# Edits to a minibinder against a Bacteroidota guanylate kinase

Target, guanylate kinase: MNKVIIFSAPSGSGKTTLVKHSLENFPHLEFSISATTRAPREGEAHGKDYYFLTPDEFRKKISEDAFVEHEEVYADKFYGTLKSEIERIWKNGKTVIFDVDVVGGVNLKKIFGDQAISIFIAPPSIEELEKRLIKRNTDSLETIKTRVNKAQEELGYQHLFDQVLINDDLETAKKEIENIISNFTEK

Starting binder, 90 residues: MSAEELLEEILQRFLDELDAVDDDDDDAMYSVFNRFLRELGIEPKSRRVGRRQFRVSGRIIRQRLRDTMRSIVEENREELVRRLEEAMEQ

Predicted starting complex, target first:
């Protein structure tokens, strides 16, 4: 009932597309709303875009161990994920989605244990990833090589995930992610 | 070019450079952020200290840094413009 889905991927593996597809096909999935101490911009609303807190309120919540993660990016500019927001999503009968880096995915799985399924989205190979990045012609060759090297390092973590989804053909990957999510959320 | 236009140009350069950083290189994102704070005459006070039970994706970090720089500029606009006016008179 109280469930979490964790998505991680090396850059260029198509994680964003598959996460968006998952949200569109499973209305019971929800991203957490982050907390921040920055002022709301025009058109933003508390409880929709962010939970807008004062720095003092944020620090009080830190002392209460109220966050799953938090960071001070600049003096008095905090961001974080409230534990109460995860509880809110669960109380509404929904599953929480995390979109995190590879190390973050491993750590979240440790935190949530059997309540979580962790999904690593991989390219078919490093060679194919490099070919895709070159074909896009959006980055320099130097930047592409850096991204490929980091992706190779991150692929070394895939054995720590509950599921490895190889994103070769997008339509096939969409069906596979649907099956993974359906099987997990029906338990 | 007015000081206000220069401030907006500096902000746009920050956003462009930040967007060019790889999603998985958050150290580079913070380095860009801190360099542009110094260009504005603001001492970097970025603290990568906190209790992190997991690390959010680099795309989220990039958005947090984009939003934070905009907030800093908005909150300090009059002072920043004045500093730039003085620098341009030299």
């Amino acid at each position: 009932m109280n469930k979490v889905i964790i998505f991680s991927a090396p850059s260029g593996s198509g994680k964003t597309t598959l996460v968006k597809h998952s949200l569109e096909n499973f209305p019971h999935l929800e991203f957490s709303i982050s907390a921040t101490t920055r002022a709301p911009r025009e058109g933003e609303a508390h409880g929709k875009d962010y939970y807008f807190l004062t720095p003092d309120e944020f620090r009080k919540k830190i002392s209460e161990d109220a966050f799953v993660e938090h960071e001070e990016v600049y003096a008095d500019k905090f961001y974080g994920t409230l534990k109460s927001e995860i509880e809110r999503i669960w109380k509404n009968g929904k599953t929480v989605i995390f979109d995190v880096d590879v190390v973050g995915g491993v750590n979240l799985k440790k935190i949530f244990g059997d309540q979580a399924i962790s999904i690593f989205i991989a390219p078919p190979s490093i060679e194919e990833l490099e070919k895709r990045l070159i074909k896009r012609n959006t980055d320099s060759l130097e930047t592409i090589k850096t991204r490929v090297n980091k992706a190779q390092e991150e692929l070394g973590y895939q054995h720590l995930f509950d599921q490895v989804l190889i994103n070769d053909d997008l339509e096939t990957a969409k069906k596979e992610i649907e099956n993974i999510i359906s099987n997990f959320t029906e338990k | 070019m007015s000081a206000e236009e220069l401030l907006e140009e500096i902000l746009q350069r920050f956003l462009d450079e930040l967007d060019a950083v790889d999603d998985d290189d958050d150290d580079a994102m913070y380095s860009v952020f801190n360099r542009f704070l110094r260009e504005l005459g603001i001492e970097p006070k970025s603290r990568r200290v906190g209790r992190r039970q997991f690390r959010v994706s680099g795309r989220i970090i990039r958005q947090r840094l984009r939003d934070t720089m905009r907030s800093i500029v908005e909150e300090n606009r009059e002072e920043l413009v004045r500093r730039l006016e003085e620098a341009m008179e030299q």

The site spans the target's strand residues V68 to Y74 and Y79, a nonpolar patch around V100, G104 and L108, and basic residues including R38, R41 and R147. The binder meets it with two helices and its loops. All structures and binding changes described here are computational predictions, not experimental observations.

## R55V

Once R55V is introduced, the binder is predicted to bind neither more tightly nor more weakly. Valine loses this loop position's salt bridge to target D101 but keeps the backbone hydrogen bond and packing, suggesting that the charge is dispensable. The starting design remains the running best.

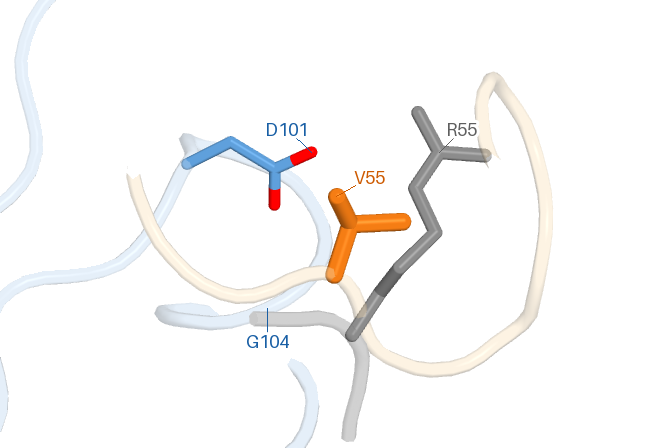
R55V beside target D101 and G104, with the old side chain gray, the new one orange and target residues blue. These views use one predicted model apiece and draw its polar contacts as dashes; a bond that most other predictions lack is treated as absent in the text.

## R48K + D67Y

Assuming the binder acquires R48K + D67Y, the complex is expected to be less stable. Loop residue K48 gains a backbone hydrogen bond to target E72. In helix 3, Y67 lies against target R38 and R41 but cannot keep aspartate's salt bridge to R38, and binder E74 loses its bridge to R41. Poorer charge pairing is a plausible cause, though neither edit is isolated.

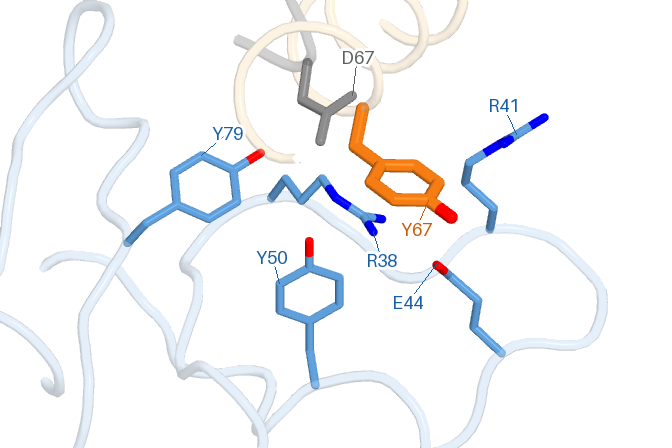
D67Y with target R38, R41, E44, Y50 and Y79.

## R51G

The predicted outcome of R51G for target engagement is essentially no change. Removing this loop side chain eliminates a salt bridge to target D65, while binder R47 gains one to target E71. The original pair appears replaceable, and the edit is not kept.

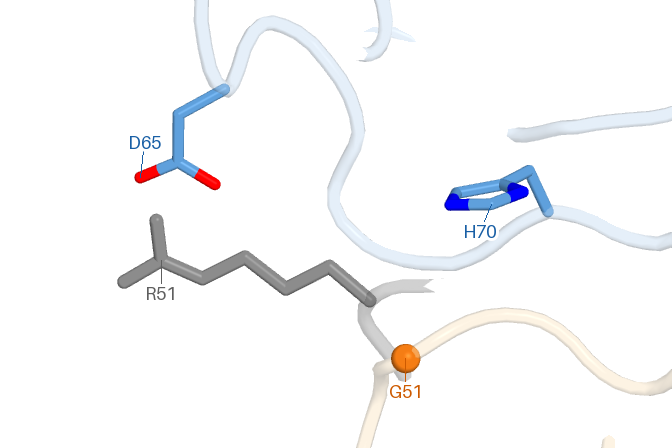
R51G with target D65 and H70.

## F54L

The F54L change seems to do little for predicted binding. This loop residue occupies the target's nonpolar patch, where leucine still touches V68, E69, G104 and L108 but no longer reaches F98 or V100. An aromatic ring is apparently not required. The running best is unchanged.

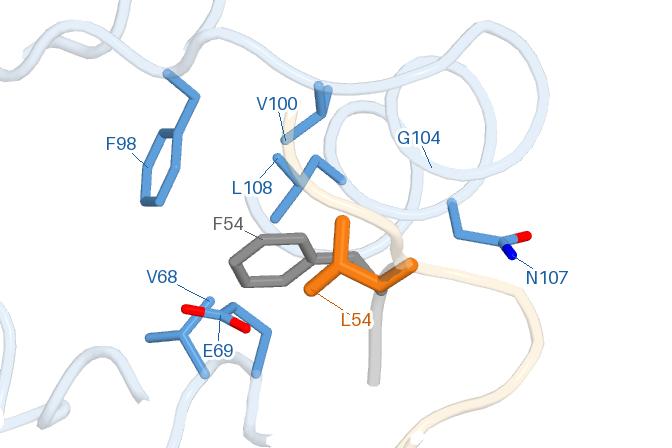
F54L among target V68, E69, F98, V100, G104, N107 and L108.

## I42L

The verdict on I42L is that it stabilizes the modelled complex. In the loop after helix 2, leucine only grazes target Y74, which isoleucine contacted more fully, so the local contact does not explain the gain. Elsewhere, binder Y30 settles against target E71 and binder R64 hydrogen-bonds to target S34, while binder R59 loses its salt bridge to target D99. This mutant becomes the running best.

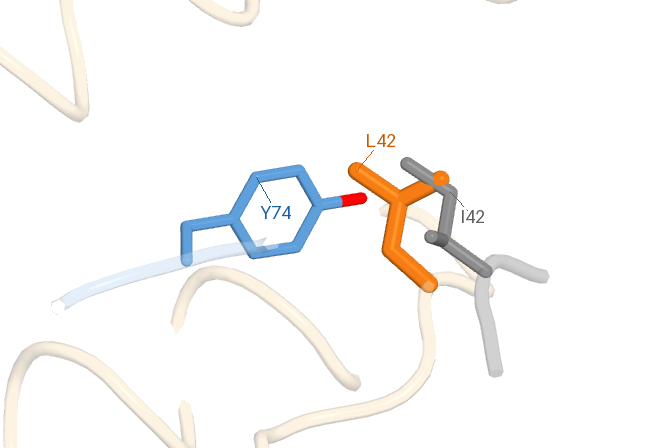
I42L beside target Y74.

## R64Y

With R64Y introduced, the binder is predicted to bind more weakly. Arginine in helix 3 forms a salt bridge to target E69 and hydrogen bonds to S34 and Y79. Tyrosine trades these for packing against target T36, Y50 and V73 and a bond to the F78 backbone. The added bulk probably cannot replace the charged network.

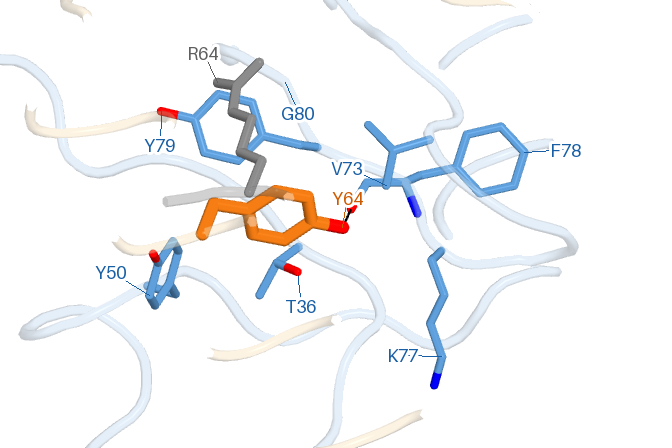
R64Y among target T36, Y50, V73, K77, F78, Y79 and G80.

## D22P + T68V

If the binder acquires D22P + T68V, a less stable complex is expected. Proline removes the loop's salt bridges from this position to target R136 and R147. Valine in helix 3 preserves packing with target V73 and K77 but lacks the hydroxyl that bonded to Y79. Either polar loss could be responsible.

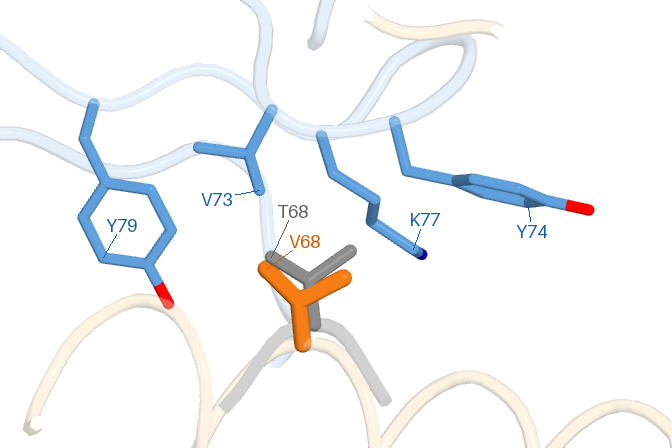
T68V with target V73, Y74, K77 and Y79.

## R51S

For R51S, predicted engagement is about the same. In the running best, R51 has no persistent partner, whereas serine hydrogen-bonds to the backbone of target H70 at the strand edge. These bonds bring no clear benefit here, and the edit is not carried forward.

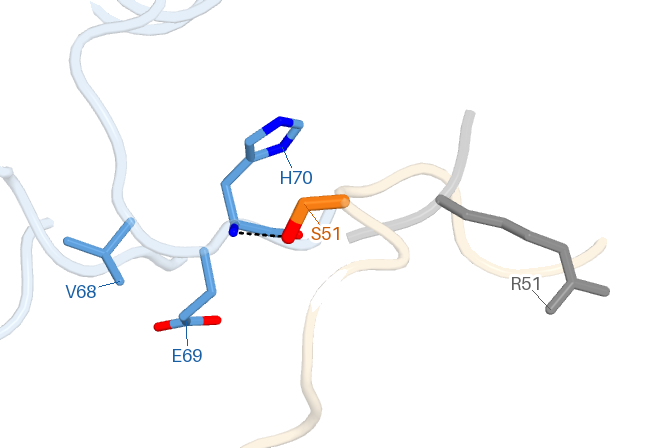
R51S with target V68, E69 and H70.

## L65F

L65F appears to leave predicted binding unchanged. Both side chains rest against target V73 from helix 3, and the larger ring finds no further partner. Leucine stays.

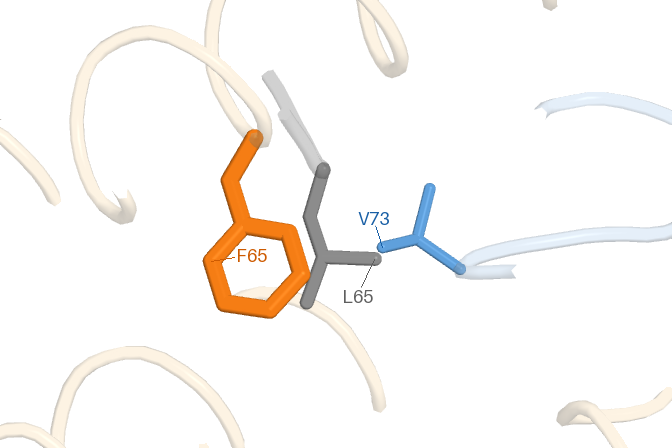
L65F beside target V73.

## Q63M + L65A

Q63M + L65A is predicted to destabilize binding. Within helix 3, methionine gives up glutamine's hydrogen bond to target Y50, and alanine is too short to maintain contact with target V73. Neighboring binder R64 also loses its bonds to target S34 and Y79. The cost cannot be assigned to either edit alone.

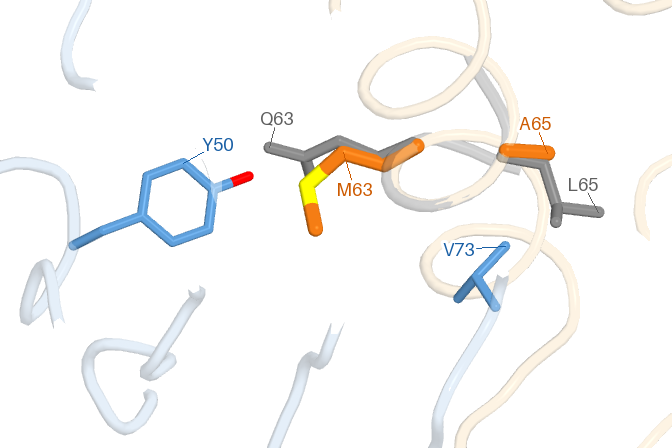
Q63M + L65A with target Y50 and V73.

## L37Q

Once L37Q is introduced, the modelled binding is weaker. Glutamine in helix 2 still touches target Y74, but a polar amide is probably a poorer partner for the ring than leucine. Binder E74 also loses its salt bridge to target R41.

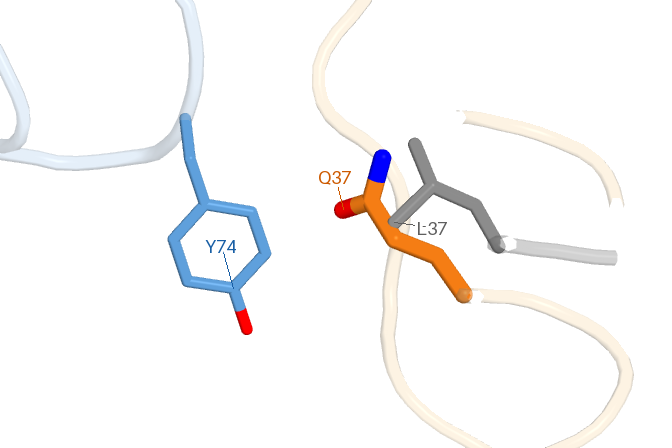
L37Q beside target Y74.

## R51S + F54I

Assuming the binder acquires R51S + F54I, the complex is predicted to be more stable. S51 again bonds to the target H70 backbone and now touches E69. I54 retains the phenylalanine's contacts with target E69, V100, G104 and L108, but not V68 or F98. Because R51S alone was neutral, the gain likely comes from isoleucine or from the combination, perhaps through better seating of the loop. Both edits join I42L in the running best.

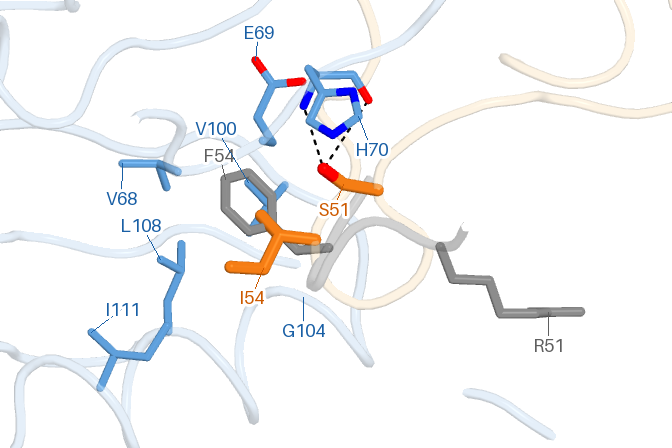
R51S + F54I among target V68, E69, H70, V100, G104, L108 and I111.

## Q53G

The computed outcome of Q53G is no appreciable change in engagement. The loop loses a backbone hydrogen bond to target N107, and glycine only brushes the nearby surface. New bonds from binder R52 to target D65 and F67 may compensate. Glutamine is retained.

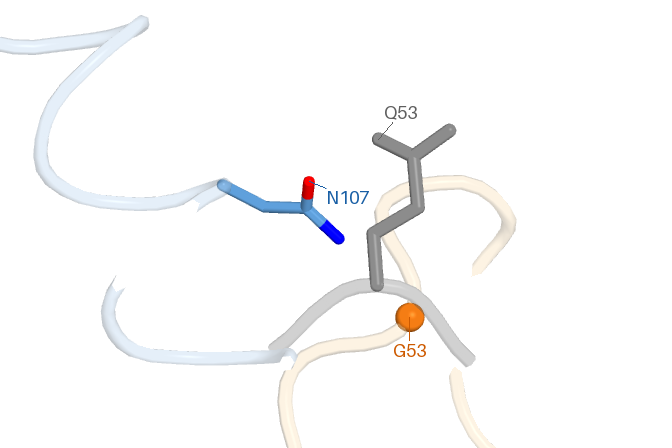
Q53G beside target N107.

## S31R

The S31R change seems to help predicted binding. Serine in helix 2 has no lasting target contact, and arginine only just reaches target T143. Binder T68 gains a backbone hydrogen bond to target Y79, but the contacts offer no clear explanation. The edit is added to the running best.

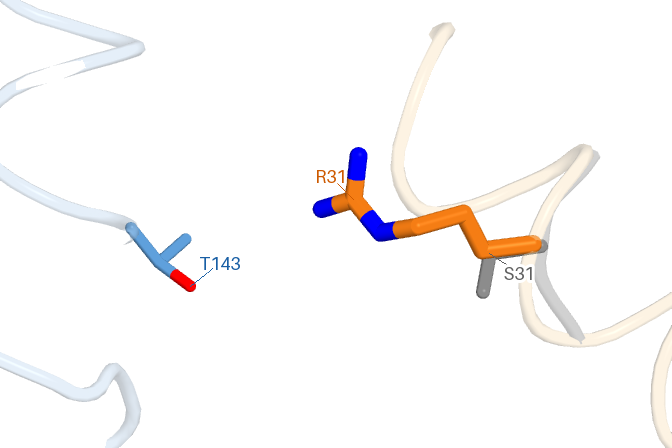
S31R beside target T143.

## R64Q

The prediction for R64Q is destabilized binding. Glutamine keeps the packing and backbone hydrogen bond with target Y79 but loses the E69 salt bridge and S34 hydrogen bond. Tyrosine lost the same links, supporting the inference that this position needs arginine's charge and reach.

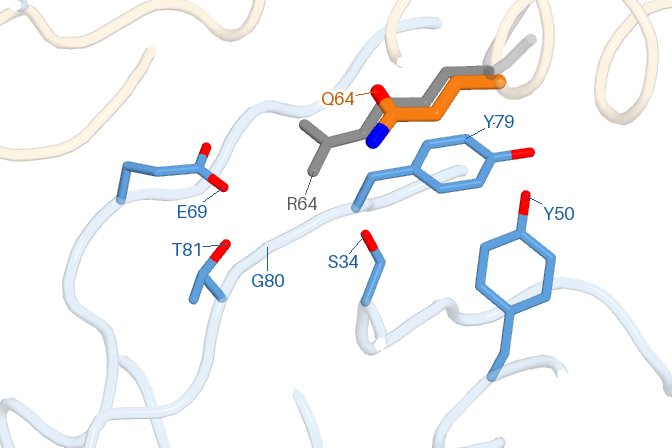
R64Q among target S34, Y50, E69, Y79, G80 and T81.

## L37W

With L37W in place, the binder is expected to bind more weakly. Tryptophan still contacts target Y74, but binder K45 loses its hold on target E72 and Y74, possibly through crowding. Together with L37Q, this suggests that the position favors a nonpolar side chain of moderate size.

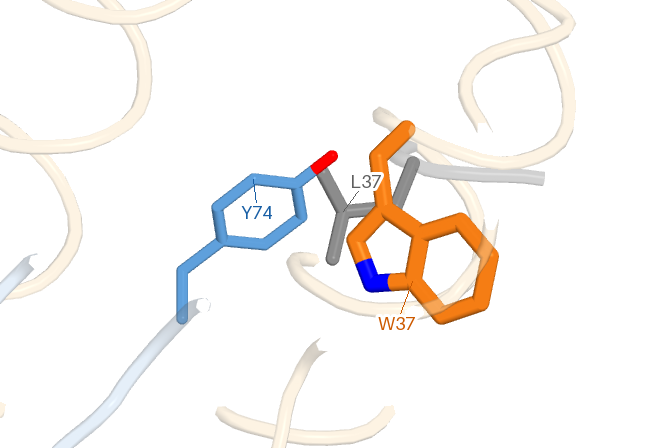
L37W beside target Y74.

## R70K

Should the binder acquire R70K, the modelled complex is about as stable as before. Lysine in helix 3 lies against target R41, as arginine did, and is also positively charged. The running best is unchanged.

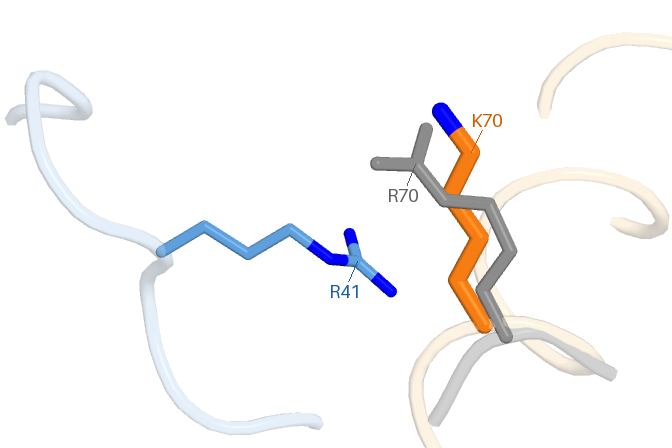
R70K beside target R41.

## The best design

The best design carries S31R + I42L + R51S + F54I. Its predicted binding is far better than that of the start, and the interface is modelled with confidence.

Final binder: MSAEELLEEILQRFLDELDAVDDDDDDAMYRVFNRFLRELGLEPKSRRVGSRQIRVSGRIIRQRLRDTMRSIVEENREELVRRLEEAMEQ

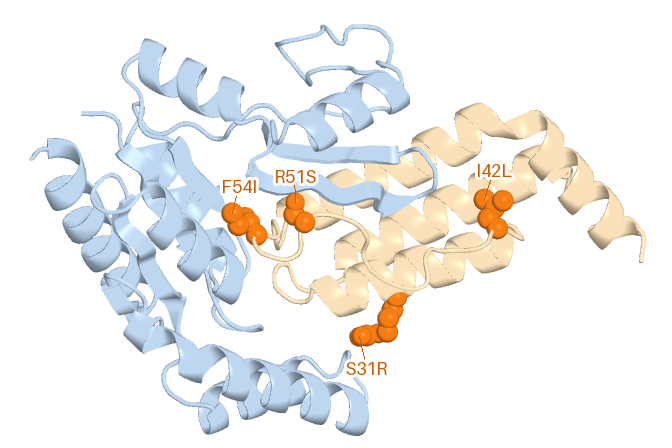
The final complex, with the target pale blue, the binder pale orange and side chains that differ from the start as orange spheres.

## What the target wants from a binder

The predictions favor a polar network from helix 3. Arginine at binder position 64, linking target S34, E69 and Y79, has the clearest support. Binder D67 and E74 pair with the target's R38 and R41 region, T68 offers a hydroxyl to target Y79, and the acidic loop from D22 to D25 faces target R136 and R147. Evidence for D22, D67 and T68 comes only from paired edits, and E74 is untested.

They also favor medium-sized nonpolar side chains: leucine at binder positions 37 and 42 beside target Y74, and isoleucine at 54 against target G104 and L108, accompanied by serine at 51 along the H70 backbone. Arginine is favored at binder position 31 for unclear reasons, while positions 53, 55, 65 and 70 tolerate the single edits tried.

The changes to avoid, on these predictions, are neutral replacements for binder R64, polar or very bulky residues at 37, and paired edits that strip away salt bridges and hydrogen bonds in exchange for packing.